The site on this DUF3022 domain-containing protein poses a mixed chemical problem: acidic side chains, which are costly to strip of water, lie beside hydrophobic groups and loop backbone. The binder, an antibody Fv, has to accommodate them all. Every structure here, and every verdict on whether a mutation helps, hurts or leaves binding alone, is computed rather than measured.

Target sequence: MDDYQYDCASAEFGELARVICDLFPEQTRFAERADEAGRLLSVHWLAMRFGATPRKTTLDVRFTSAALRRYLALKPMQRARSHAVLRAYVEATLGSLEERHAAGETVPRETTLELGDEFA

Starting Fv: VH: EVQLVESGGGLVQPGGSLKLSCAASGFTFSDYNMNWVRQAPGKGLEWVARIRVKSYNYDTYYADSVKDRFTISRDDSKNTAYLQMNNLKTEDTAVYYCARSPADSIYSMDYWGQGTLVTVSS VL: QTVVTQEPSLTVSPGGTVTLTCGSSTGAVGLLYTANWVQQKPGQAPRGLIGSTSNRLSGTPARFSGSLLGGKAALTLSGVQPEDEAEYYCLLSRGSSGVFGGGTKLTVL

Computed backbone of the complex, before any changes:
Amino acid sequence: MDDYQYDCASAEFGELARVICDLFPEQTRFAERADEAGRLLSVHWLAMRFGATPRKTTLDVRFTSAALRRYLALKPMQRARSHAVLRAYVEATLGSLEERHAAGETVPRETTLELGDEFA
Amino acid sequence: EVQLVESGGGLVQPGGSLKLSCAASGFTFSDYNMNWVRQAPGKGLEWVARIRVKSYNYDTYYADSVKDRFTISRDDSKNTAYLQMNNLKTEDTAVYYCARSPADSIYSMDYWGQGTLVTVSS
Amino acid sequence: QTVVTQEPSLTVSPGGTVTLTCGSSTGAVGLLYTANWVQQKPGQAPRGLIGSTSNRLSGTPARFSGSLLGGKAALTLSGVQPEDEAEYYCLLSRGSSGVFGGGTKLTVL
Repeated sequence: MDDYQYDCASAEFGELARVICDLFPEQTRFAERADEAGRLLSVHWLAMRFGATPRKTTLDVRFTSAALRRYLALKPMQRARSHAVLRAYVEATLGSLEERHAAGETVPRETTLELGDEFA
Repeated sequence: EVQLVESGGGLVQPGGSLKLSCAASGFTFSDYNMNWVRQAPGKGLEWVARIRVKSYNYDTYYADSVKDRFTISRDDSKNTAYLQMNNLKTEDTAVYYCARSPADSIYSMDYWGQGTLVTVSS
Repeated sequence: QTVVTQEPSLTVSPGGTVTLTCGSSTGAVGLLYTANWVQQKPGQAPRGLIGSTSNRLSGTPARFSGSLLGGKAALTLSGVQPEDEAEYYCLLSRGSSGVFGGGTKLTVL
């Protein structure tokens, strides 16, 4: 257990959240969501901004149905590559947001990262 | 009035053990995380340990420098937090403060106690 | 190993404005960091001033404000009073890891 909030119906999405949780501030909330496009892991945190008030910010990590199905079929010992891919893509996405913020760009309230064949 | 009172400090030889207590009053103790932060003589603050509230399963966290030697605990019925310190080293010499933080903001340590001195010396 | 860096000392005149900064060895402090500020007057226990980077904690005077500035966390004191002479510690966190800075001694002359 750690300093984060989890609202994940499935154990697998809870596990996926834990792969990336330390990339986010304390009290970041991780929620399993579903919509017409499939299932996603929503990450919600309060983002501090230069010269502005803090803002609730969301990163949605969307898994293509095919990739998620392949991931769920893997045995736990086989999931390490998928976890590394998830973490690397989230790190890159957050790094891009940080660079844009440092350059004076407006940070979007919502960002979507879609993971397909690269994930599983 | 929010009050935190540490006790149990003293002089101990290297390899020894001490148990610190932090008695709380003036607030609903069970709603707050409890933290231990230490300050070596003439030095800055160093966070040591945290124990979460019941709704976070009383989860515990430790600085790497004390992991496996120190154990934080709490007793909500006694409004008291504890720090069991084992295998003490001279670098553990410090004033030990307890501090509360809200359940949902673990680093917002608003109220601190006055501290208890632990001296580890041959 | 994360190192959190603060100015060792700063001086300000009563009524003046001063900004204390808090930087991380792991990179620019930005969207994924929080900063907490703690005041310790000589011979006294610490007290929390600012949580969650900009939230004034109970009893913190309005002259204290927290923000991000130039890739660092910042504590700004506007209209400094003699009683603000103290050491100020930044607790900077990213993820579940929080580290105190070395502290800034603020002298009010």

Residues are numbered sequentially along each chain, not by an antibody scheme. Each variant is made from, and compared with, the parent sequence, meaning the best design so far.

## Variant 1

Q: Can light-chain Arg94Gln be regarded as beneficial for engagement of the target?

A: No, it is predicted to be highly detrimental. This CDR-L3 arginine only grazes target Asp22, Leu23, Phe24 and Glu98, yet with glutamine the Fv cannot be placed reliably. Such slight contacts explain little, though losing a positive charge near two acids may matter.

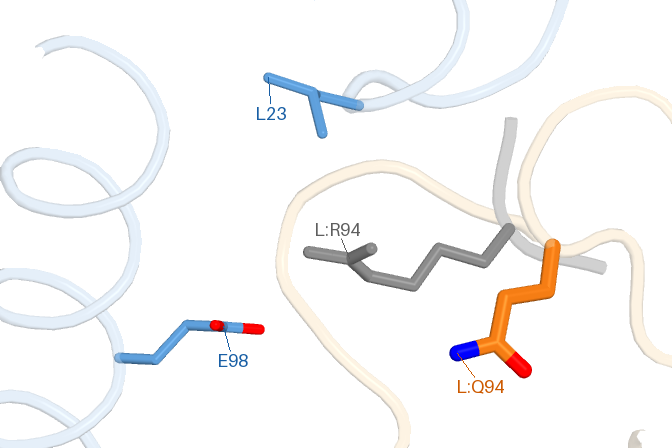
Light-chain Arg94Gln, overlaid on the parent's pose near target Leu23 and Glu98, with the old side chain gray, the new one orange and target residues blue. These views use one predicted model apiece and draw its polar contacts as dashes; the discussion ignores those that don't recur across predictions.

## Variant 2

Q: Is the heavy-chain Ser105Thr + light-chain Thr34Tyr variant worse at binding than the parent sequence?

A: No, it is predicted to be better, and both mutations are carried forward. In CDR-L1, Thr34 only brushes target Pro25 and Glu26, whereas tyrosine packs against both, reaches Leu46 and Met48, and hydrogen-bonds to the Leu46 backbone. In CDR-H3, serine skims target Glu26 and Gln27, and threonine just Gln27. The contacts point toward the tyrosine, but this variant cannot separate the two mutations.

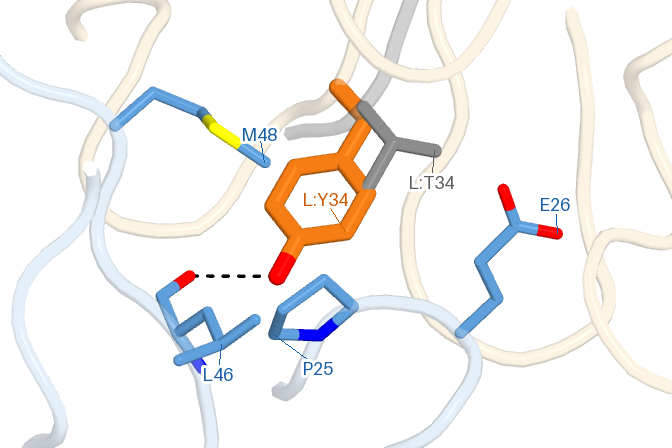
Light-chain Thr34Tyr with target Pro25, Glu26, Leu46 and Met48.

## Variant 3

Q: May I ask whether heavy-chain Thr105Tyr + light-chain Arg94Phe is bad news for binding?

A: Yes, the prediction is very bad news. In the parent sequence, light-chain Arg94 rests against target Leu23 and hydrogen-bonds to its backbone, while heavy-chain Thr105 hardly meets target Gln27. The variant finds no dependable binding arrangement. A phenylalanine side chain cannot donate that hydrogen bond, but either mutation could be responsible.

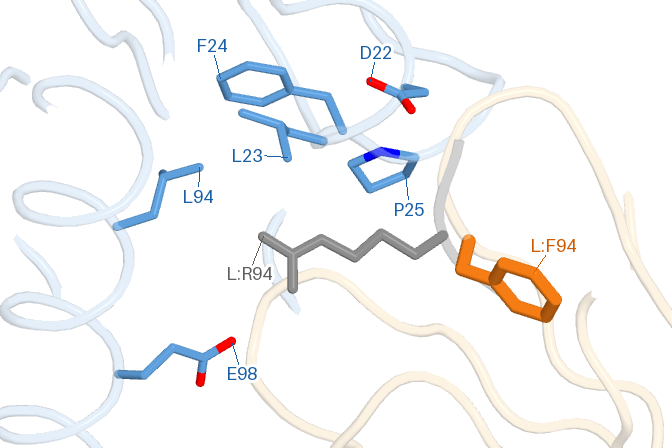
Light-chain Arg94Phe with target Asp22, Leu23, Phe24, Pro25, Leu94 and Glu98.

## Variant 4

Q: Does heavy-chain Ile106Tyr raise binding?

A: It doesn't; predicted binding is flat, so the parent sequence stays. The CDR-H3 isoleucine lies against target Glu26. Tyrosine keeps that contact, adds a backbone hydrogen bond there and reaches target Asp3. Other contacts appear too, including a salt bridge from light-chain Arg94 to target Glu98, so the contacts leave the lack of gain unexplained.

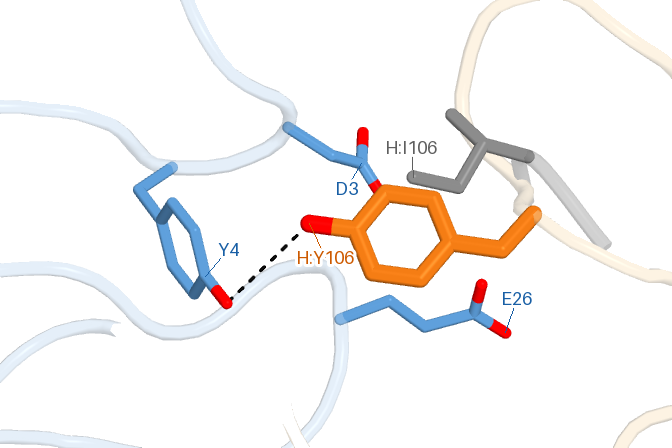
Heavy-chain Ile106Tyr with target Asp3, Tyr4 and Glu26.

## Variant 5

Q: If we introduce light-chain Gly95Ala, should we expect the binder to improve?

A: No, expect a decline. This CDR-L3 glycine makes a backbone-to-backbone hydrogen bond with target Phe24. Alanine preserves it and adds packing against target Asp22, so lost contact is not the explanation. The loop may need a backbone shape that glycine adopts more easily.

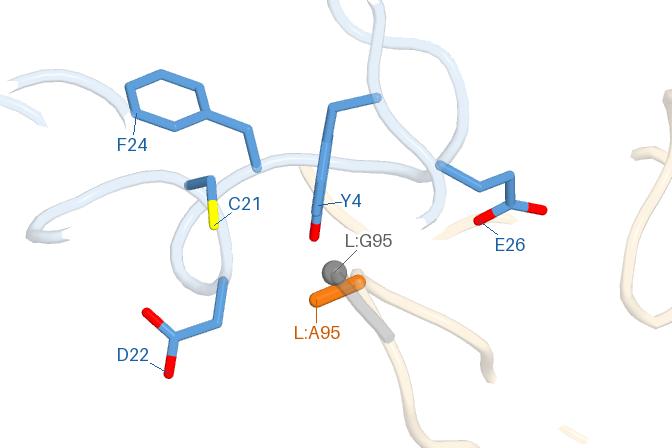
Light-chain Gly95Ala with target Tyr4, Cys21, Asp22, Phe24 and Glu26.

## Variant 6

Q: Is light-chain Ser96Thr likely to strengthen binding?

A: Yes, stronger binding is predicted, and the mutation joins the parent sequence. The CDR-L3 serine has no lasting contact with the target, while threonine packs against target Tyr4. Its extra methyl group plausibly offers the ring some nonpolar surface without sacrificing the hydroxyl.

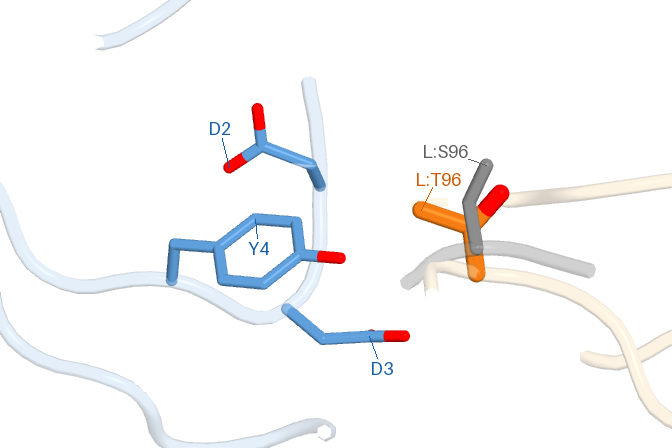
Light-chain Ser96Thr with target Asp2, Asp3 and Tyr4.

## Variant 7

Q: Can heavy-chain Tyr107Phe be regarded as beneficial for engaging the target?

A: No, it is computed to be detrimental. This CDR-H3 tyrosine lightly touches target Glu26, and phenylalanine holds no consistent contact. Only the hydroxyl is removed, so it may suit these polar surroundings or support the loop, although so faint a contact cannot settle the reason.

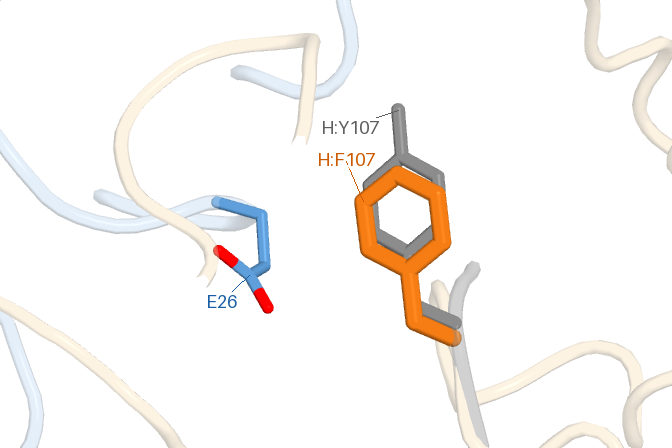
Heavy-chain Tyr107Phe with target Glu26.

## Variant 8

Q: Is the heavy-chain Arg52Leu variant worse at binding than the parent sequence?

A: Yes, it is predicted to be far worse. The CDR-H2 arginine forms a salt bridge with target Asp3, whereas the shorter, uncharged leucine finds no stable partner. The Fv shifts, and the losses include heavy-chain Arg50's salt bridge to Asp3 and heavy-chain Asp59's contact with target Met1. Arg52 appears to anchor this part of the interface.

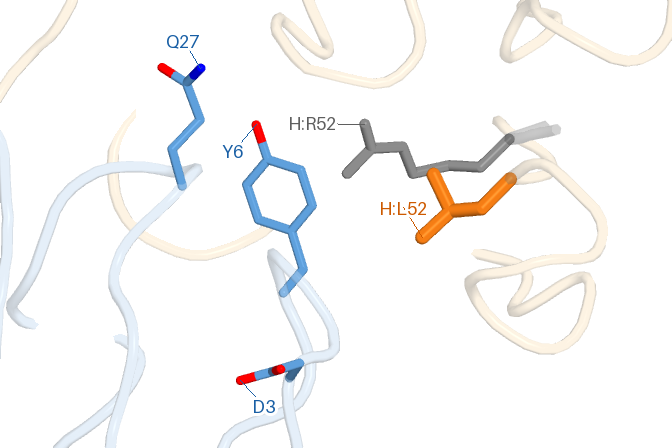
Heavy-chain Arg52Leu with target Asp3, Tyr6 and Gln27.

## Variant 9

Q: Is light-chain Tyr34Leu bad news for binding?

A: Yes, it is very bad news for modelled binding. Leucine still packs against target Pro25 and Glu26, but gives up the Met48 contact and the hydrogen bond to the Leu46 backbone. New contacts elsewhere in CDR-L1 do not compensate. The position seems to need tyrosine's reach and hydroxyl as well as hydrophobic bulk.

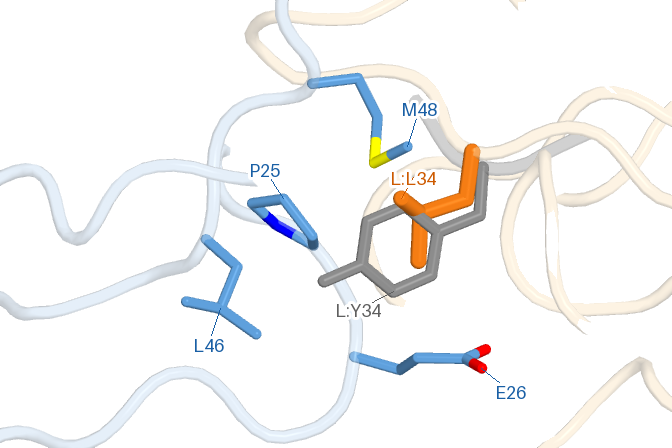
Light-chain Tyr34Leu with target Pro25, Glu26, Leu46 and Met48.

## Variant 10

Q: Does heavy-chain Thr105Tyr + Ile106Tyr raise binding?

A: It doesn't; computed binding is about level, and neither mutation is kept. Thr105 has no regular partner, while Tyr105 packs against target Glu26 and Gln27 and hydrogen-bonds to the latter. Position 106 trades target Asp3 for Pro25 and adds a backbone hydrogen bond to Glu26. The Fv moves, bringing heavy-chain Tyr56 onto target Asp7 but breaking the bonds from heavy-chain Arg50 to target Asp3 and light-chain Arg94 to target Leu23. Gains and losses may cancel.

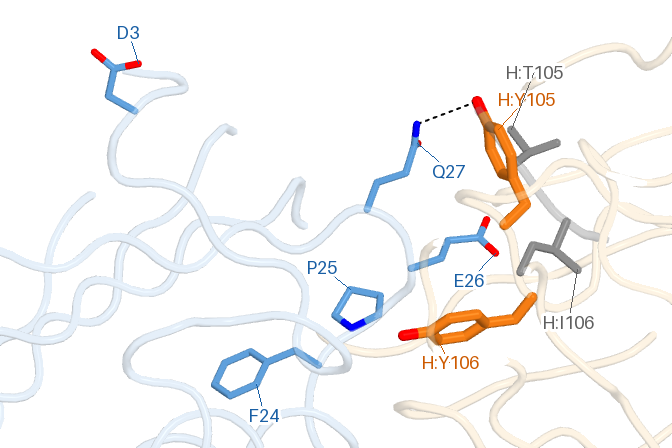
Heavy-chain Thr105Tyr + Ile106Tyr with target Asp3, Phe24, Pro25, Glu26 and Gln27.

## Variant 11

Q: If we introduce light-chain Arg94Tyr, should we expect improvement?

A: No, expect a steep decline. Arginine's packing and hydrogen bond with target Leu23 disappear, and tyrosine merely skims target Asp22 and Phe24. Together with the glutamine and phenylalanine variants, this suggests that neither polarity nor bulk replaces a long, positively charged side chain here.

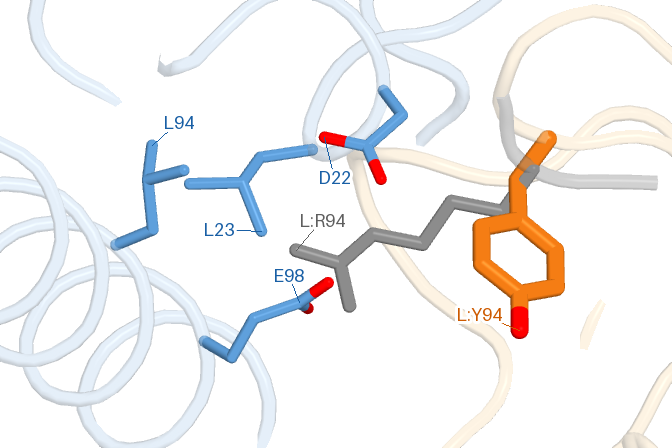
Light-chain Arg94Tyr with target Asp22, Leu23, Leu94 and Glu98.

## Variant 12

Q: Is light-chain Thr53Leu likely to strengthen binding?

A: No, it is predicted to weaken it. Both residues at this CDR-L2 position sit against target Met48, so the larger one gains no new partner. Light-chain Gly30 acquires a backbone hydrogen bond with Met48, but light-chain Leu31 loses target Ala47 and heavy-chain Asp59 loses target Met1. The added bulk may disturb the fit.

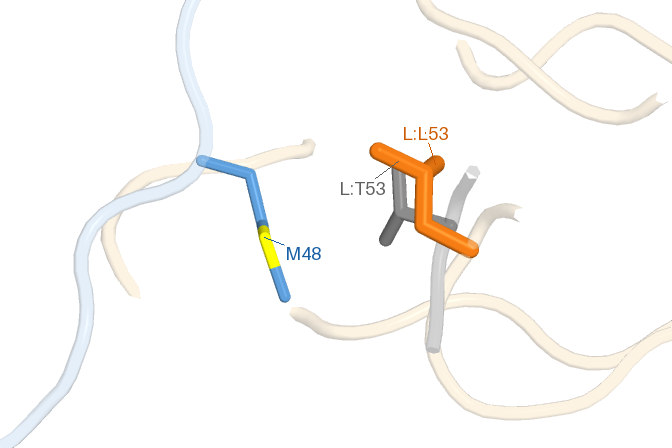
Light-chain Thr53Leu with target Met48.

## Variant 13

Q: Can heavy-chain Arg52Asn be regarded as beneficial?

A: No, it is predicted to be severely detrimental. The salt bridge with target Asp3 becomes a hydrogen bond, and light-chain Leu32 loses contact with target Phe24. Since polar asparagine and nonpolar leucine both fare badly, arginine's charge and length are probably what count.

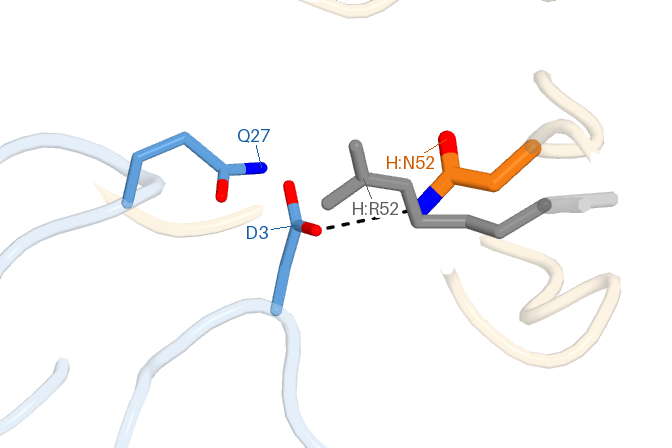
Heavy-chain Arg52Asn with target Asp3 and Gln27.

## Variant 14

Q: Is the light-chain Gly95Val variant worse at binding than the parent sequence?

A: Yes, it is modelled as worse. The backbone hydrogen bond with target Phe24 survives, but the Fv repositions, gaining light-chain contacts while shedding heavy-chain contacts with target Met1 and Asp3. As alanine also does worse, this loop position seems to prefer having no side chain.

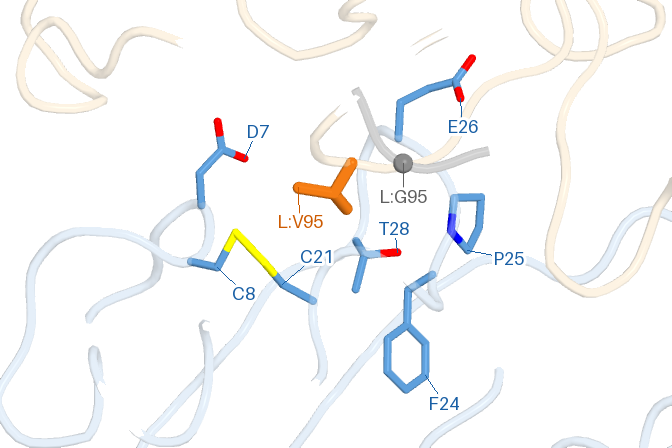
Light-chain Gly95Val with target residues including Cys21, Phe24, Pro25 and Glu26.

## Variant 15

Q: May I ask whether heavy-chain Ile106Tyr is bad news for binding in the current parent sequence?

A: No, the prediction is good news, and the mutation is kept. Isoleucine lies against target Asp3 and Glu26, while tyrosine covers Pro25 and Glu26 and makes a backbone hydrogen bond to Glu26. The Fv shifts, giving up contacts with target Met1, Asp3 and Ala47 as heavy-chain Tyr56 meets target Asp7 and Ala9, and heavy-chain Asn57 meets target Ala11.

The same mutation is neutral in variant 4, which lacks only light-chain Ser96Thr, so its value appears to depend on context. Variant 10 differs from this one only by heavy-chain Thr105Tyr, which seems to erase the benefit.

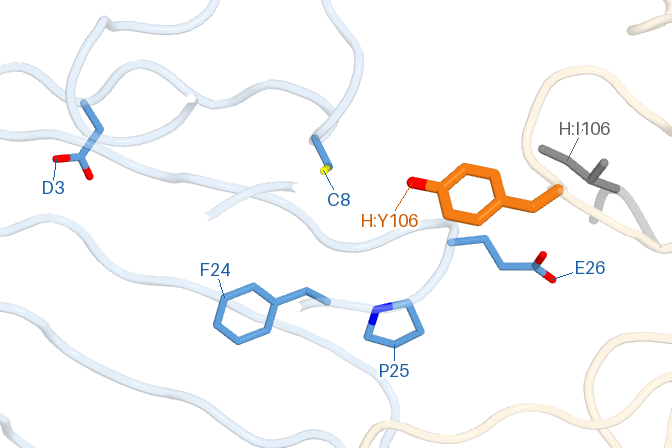
Heavy-chain Ile106Tyr with target Asp3, Cys8, Phe24, Pro25 and Glu26.

## What the predictions favor

The best design is variant 15, carrying heavy-chain Ser105Thr + Ile106Tyr and light-chain Thr34Tyr + Ser96Thr. It is predicted to bind far better than the starting Fv, and its interface is modelled with confidence.

Final Fv: VH: EVQLVESGGGLVQPGGSLKLSCAASGFTFSDYNMNWVRQAPGKGLEWVARIRVKSYNYDTYYADSVKDRFTISRDDSKNTAYLQMNNLKTEDTAVYYCARSPADTYYSMDYWGQGTLVTVSS VL: QTVVTQEPSLTVSPGGTVTLTCGSSTGAVGLLYYANWVQQKPGQAPRGLIGSTSNRLSGTPARFSGSLLGGKAALTLSGVQPEDEAEYYCLLSRGTSGVFGGGTKLTVL

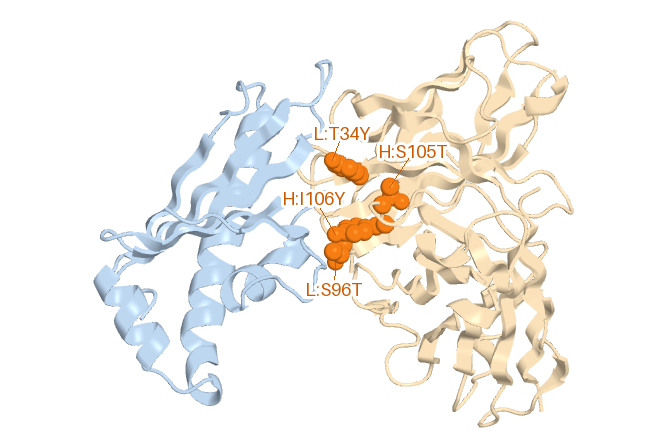
The whole final complex, with the target pale blue, the binder pale orange and the side chains that differ from the start as orange spheres.

In the light chain, the predictions favor tyrosine at 34, packing across target Pro25, Glu26 and Met48 and bonding to the Leu46 backbone. CDR-L3 does best with arginine at 94, finally paired with target Glu98, glycine at 95, and threonine at 96, which ends up against target Asp22. Light-chain Leu31, Leu32 and Leu68, never varied, supply hydrophobic packing around target Leu97, Trp45 and Phe50, respectively.

In the heavy chain, they favor arginine at 52 facing a target aspartate, initially Asp3 and finally Asp7. CDR-H3 does best with a small residue at 105, tyrosine at 106 against target Pro25 and Glu26 when light-chain Thr96 is present, and tyrosine at 107.

The predictions argue against neutralizing either arginine, replacing light-chain Tyr34 with leucine, removing the hydroxyl of heavy-chain Tyr107, or enlarging light-chain Gly95 or Thr53, even when the change creates new contacts.